The target is a nuclear transport factor 2 family protein from Alloalcanivorax.

Target sequence: MRDIRRWARLTAYCLLVALQPLLTGCETPPPEAALREAVAELESGLEGGDVGAVMDRLAADFRYRDLDRKAAGRRLVGVFLRYPKRQVSFLNVQVSLDPVTLREAEVTFNALVWGGRATLPEDADSFRVRSRWREAGGDWVLVDLEARGLSE

Starting nanobody, numbered sequentially rather than by an antibody scheme: QLQLQESGPGLVKPSETLSLTCTVSGGSVRKILSIWGWIRQPPGKGLEWIGHIDASRSTYYNPSLENRVTISVDTSKNQFSLKLSSVTAADTAVYYCARGYLFGGSPDYFDYRGQGTLVTVSS

Every structure and outcome here reflects how a prediction model sees the interface, and none comes from an experiment.

The first candidate, F103W in CDR3, ranks about level with the starting design. The nanobody cannot be placed reliably on the target with either aromatic ring, so there are no contacts to compare. The starting design remains the incumbent.

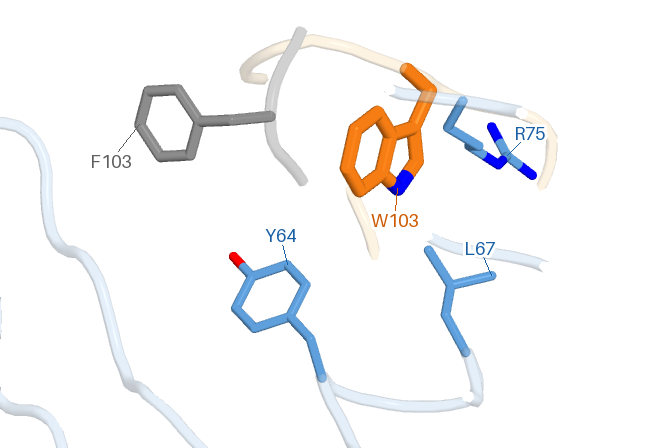
F103W near target Y64, L67 and R75, with the old binder laid onto the new pose, the old side chain in gray, the new one in orange and target residues in blue. Only one of the repeated predictions is pictured each time, with dashes for its possible hydrogen bonds; the discussion ignores those that don't recur across predictions.

K31F, in CDR1, ranks worse. It trades a flexible, positively charged side chain for a hydrophobic ring, but with no dependable pose before or after, the cause is unclear.

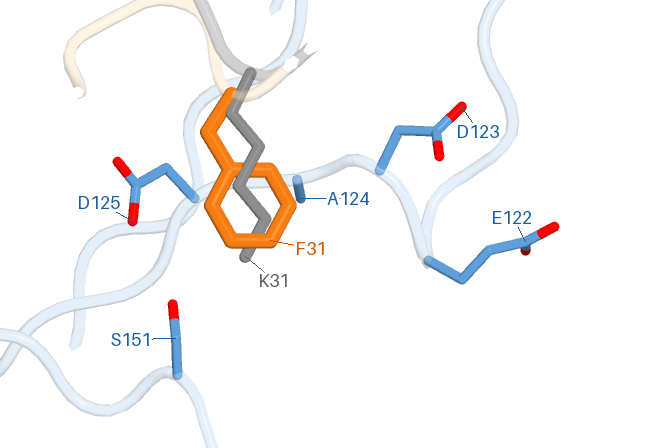
K31F with target residues E122 to D125 and S151.

Next door, I32R is also disfavored by the calculation. A branched hydrocarbon becomes a long, charged side chain, and the docking stays too uncertain to explain the loss.

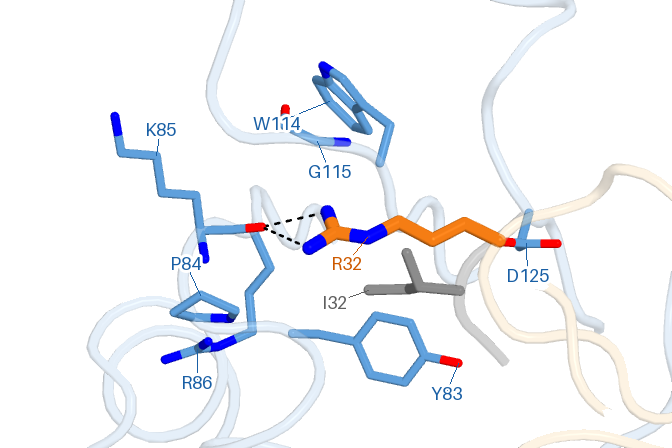
I32R with target residues including Y83, R86, W114 and D125.

The double mutation L33W/F103V is expected to give a weaker binder. It adds bulk in CDR1 and removes some in CDR3 without settling the pose, and the two effects cannot be separated.

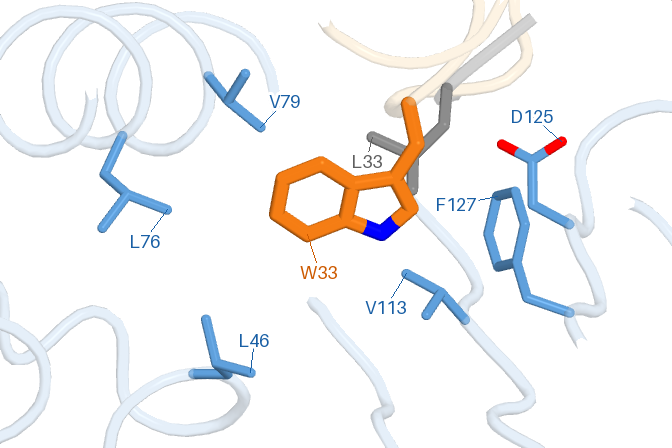
L33W with target L46, L76, V79, V113, D125 and F127.

G26R leaves the ranking essentially unchanged. The new CDR1 arginine grazes target S151, whereas the glycine has no contacts that can be trusted. So light a touch apparently adds little, and the mutation is not kept.

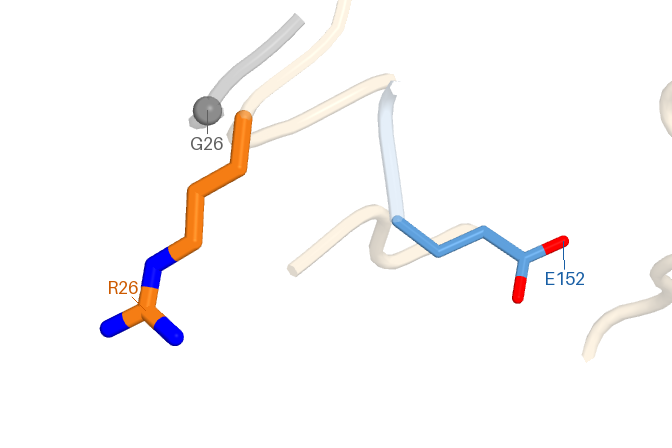
G26R with target E152.

S28A likewise ties with the incumbent. Removing this CDR1 hydroxyl leaves the placement as uncertain as before, so the tie says little about what serine might do in a formed interface.

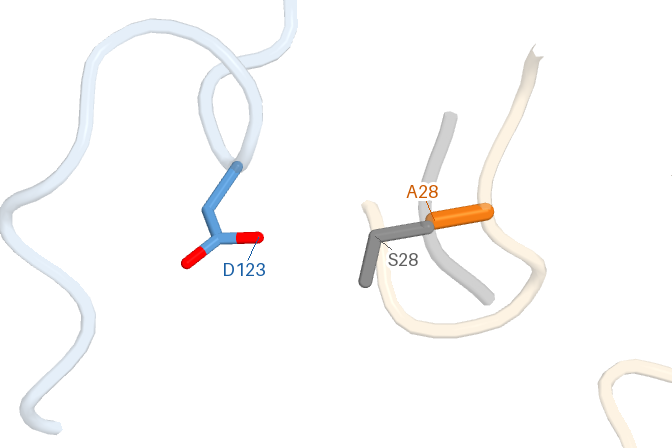
S28A with target D123.

In CDR2, D54N ranks worse. The amide keeps roughly the shape of aspartate while dropping its negative charge. That charge may matter, but neither version docks convincingly enough to show how.

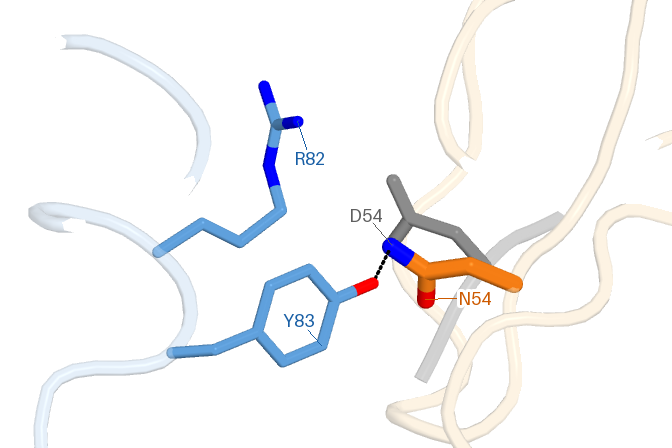
D54N with target R82 and Y83.

I32Y ranks far better and becomes the incumbent. Where isoleucine gives no reliable pose, tyrosine lies against target Y83, R86, V113, W114 and G115. Its main chain hydrogen-bonds to target D125 and to the backbone of D123.

This patch offers aromatic rings, a valine and an arginine, all good partners for a flat ring with a polar tip. The likely reading is that tyrosine covers the surface well enough to hold the CDR1 backbone in place for hydrogen bonding. Isoleucine lacks that broad face, and the arginine tried earlier would bring positive charge close to target R86.

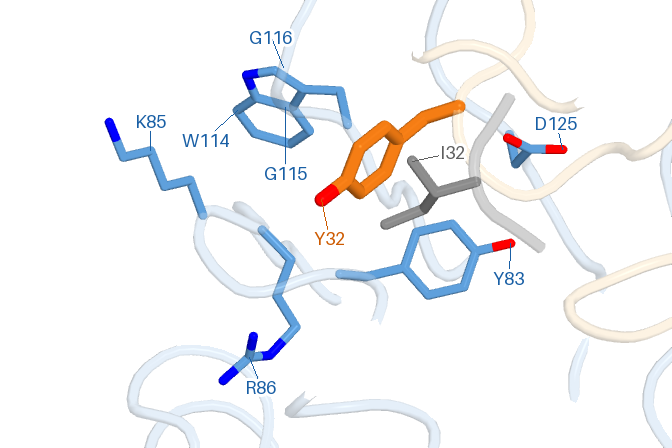
I32Y with target residues including Y83, R86, W114, G115 and D125.

On this new background, F103I is strongly disfavored. The incumbent's phenylalanine rests on a target helix, against R75, G78, V79 and R82, and with isoleucine the pose becomes uncertain again. A shorter side chain that branches near the backbone may fit poorly in this particular arrangement of CDR3.

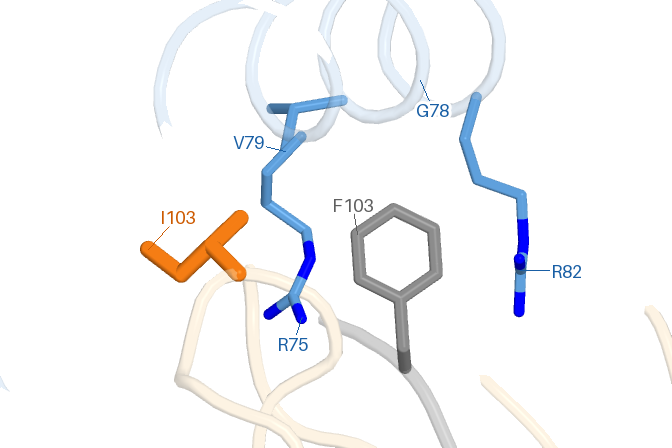
F103I laid onto the earlier design's pose, with target R75, G78, V79 and R82.

A55D is expected to make a much weaker binder. The CDR2 alanine only brushes target R117, yet with aspartate the nanobody no longer docks reliably. One might expect an acid to pair with that arginine, and the contacts do not explain so large a loss.

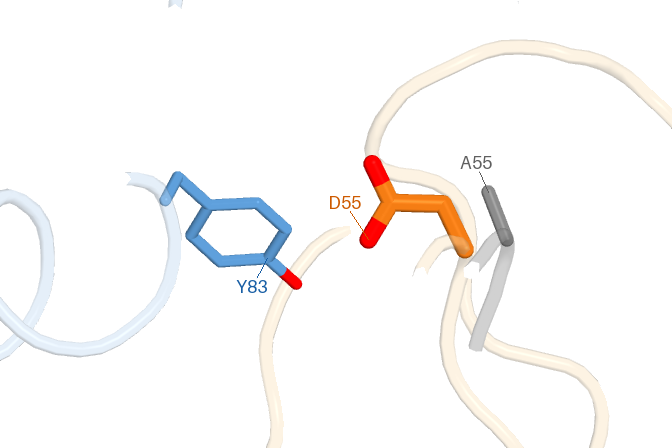
A55D laid onto the earlier design's pose, with target Y83.

With F103Q, the ranking hardly moves. Glutamine gives up the ring's contacts with target G78, V79 and R82, but stays against R75 and hydrogen-bonds to it, while binder Y101 gains contact with target D125. These gains plausibly offset the lost packing, which suggests that position 103 need not be aromatic or even hydrophobic. The incumbent keeps F103.

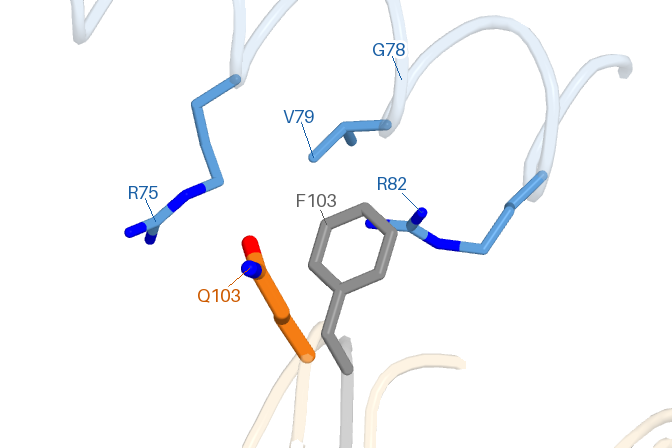
F103Q with target R75, G78, V79 and R82.

Y32D/L33W ranks far worse. In the incumbent, Y32 covers the patch around target W114, while L33 nestles against target Y83, V113, D125 and F127, and both use their backbones to hydrogen-bond to D125. The double mutant has no dependable pose. Aspartate removes the ring and would put negative charge near target D123 and D125, and tryptophan may overfill the leucine's space. Either or both could be responsible.

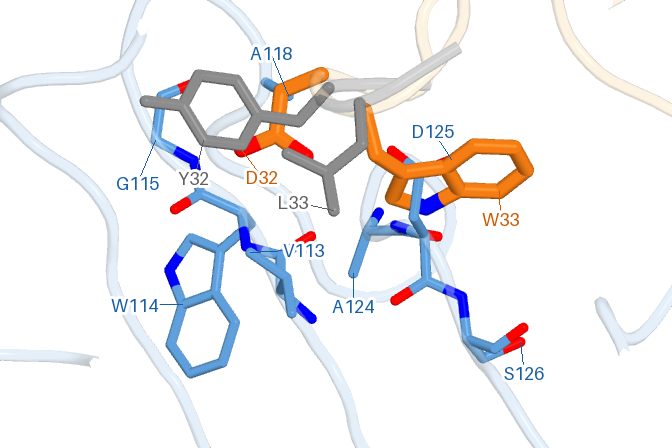
Y32D/L33W laid onto the earlier design's pose, with target residues including V113, W114, G115 and D125.

The calculation also heavily disfavors Y101H. This CDR3 tyrosine leans on target F127, and with histidine the placement of the nanobody becomes doubtful. The smaller, more polar ring is probably a poorer partner for that phenylalanine.

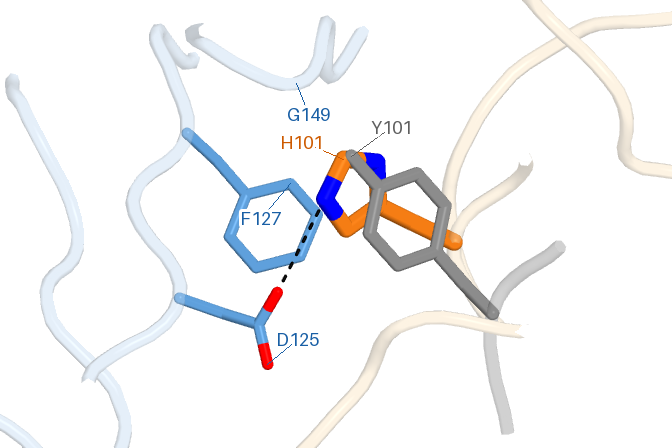
Y101H with target D125, F127 and G149.

G104L is expected to give a stronger binder and joins I32Y in the incumbent. Glycine makes no consistent contact, whereas leucine reaches target Y64 and R65, and its backbone hydrogen-bonds to R75.

The surrounding contacts shift too. The backbone of binder L102 switches its hydrogen bond from target Y83 to R75, and that residue now touches target R82. The backbone of binder L33 picks up a bond to target Y83, while binder F103 leaves target R75 and V79. The benefit may therefore come from reseating CDR3 as well as from the added hydrophobic surface.

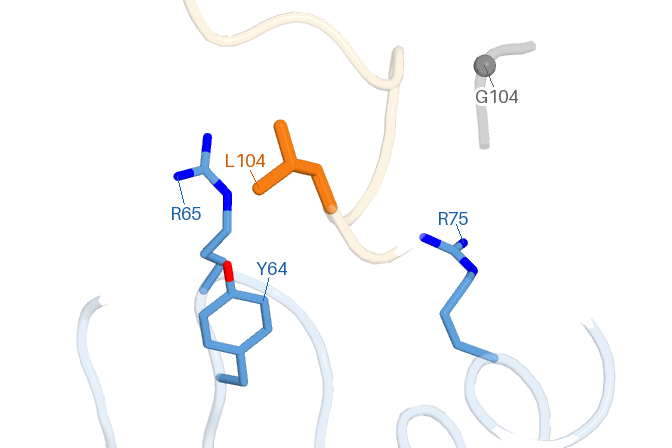
G104L with target Y64, R65 and R75, the old binder laid onto the new pose.

A55S ranks about the same as the incumbent and is not carried forward. Alanine now has no persistent partner, and serine only skims target Y83. Taken with the aspartate result, this suggests that the position tolerates small, neutral residues while contributing little directly.

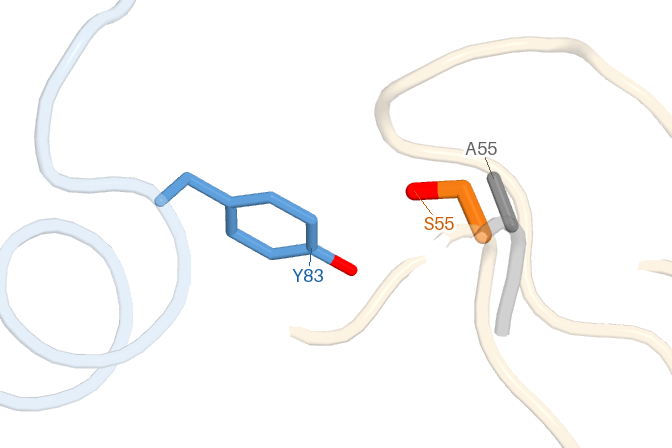
A55S with target Y83.

K31A/F103I is favored by the calculation, and both mutations enter the incumbent. Binder K31 lies against target D123 and hydrogen-bonds to the backbones of E122 and A124, whereas alanine makes only glancing contact with A118, D123 and D125. At position 103, phenylalanine by now sits against target Y64 and F127, and isoleucine instead meets V79 and Y83.

Elsewhere, binder Q1 gains contact with target E152, and binder L2 settles against target S151, their hydrogen bond now running between the two backbones. Binder Y32 loses its contact with target V113 and its main-chain bond to D123.

F103I alone ranks far worse on the earlier background, so context evidently matters. G104L may have repositioned the loop so that isoleucine fits, or K31A may allow a shift that outweighs a cost at 103. No candidate separates these possibilities.

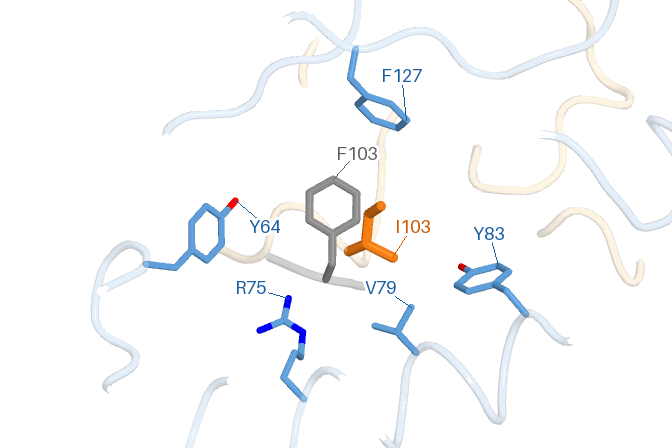
F103I with target Y64, R75, V79, Y83 and F127.

The best design overall is K31A/I32Y/F103I/G104L. It ranks far better than the start, although its predicted interface is only moderately confident.

Final sequence: QLQLQESGPGLVKPSETLSLTCTVSGGSVRAYLSIWGWIRQPPGKGLEWIGHIDASRSTYYNPSLENRVTISVDTSKNQFSLKLSSVTAADTAVYYCARGYLILGSPDYFDYRGQGTLVTVSS

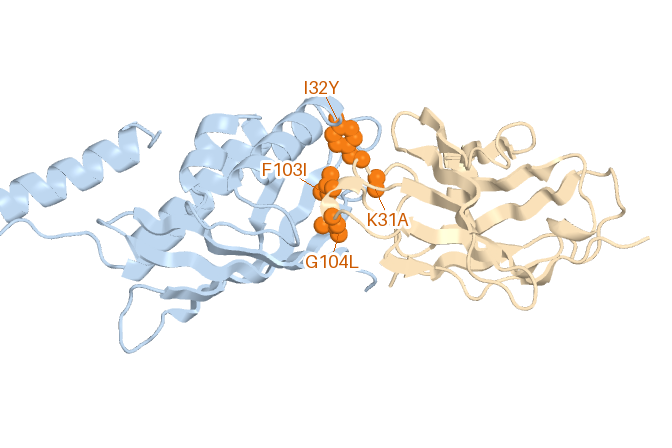
The whole final complex, with the target in pale blue, the binder in pale orange and the side chains of K31A/I32Y/F103I/G104L as orange spheres.

For this target, the predictions favor a binder anchored through CDR1 and CDR3. The clearest preference is for tyrosine at binder position 32, spread over target Y83, P84, R86 and W114 to G116, and hydrogen-bonded to the backbone of P84. Beside it, leucine at 33 covers target Y83, V113 and F127, while the binder's main chain from 32 to 34 and its S34 hydroxyl hydrogen-bond to target D125.

In CDR3, they favor tyrosine at 101 against target F127, and leucine over glycine at 104. In the final model that leucine contacts target F127, A147 and R148, with its backbone bonded to Y64 and R65. Position 103 depends on its neighbors: phenylalanine and glutamine serve about equally alongside G104, and isoleucine is favored only in company with A31 and L104.

Polar contacts surround this core, including a salt bridge from binder D54 and a hydrogen bond from binder Y60 to target R82, and a hydrogen bond from binder S28 to target D123, though none is tested in the final pose. The predictions argue against a charged residue at 32, aspartate in place of a small neutral residue at 55, and histidine at 101. Less certainly, they also discourage removing the charge at 54, phenylalanine at 31 and tryptophan at 33.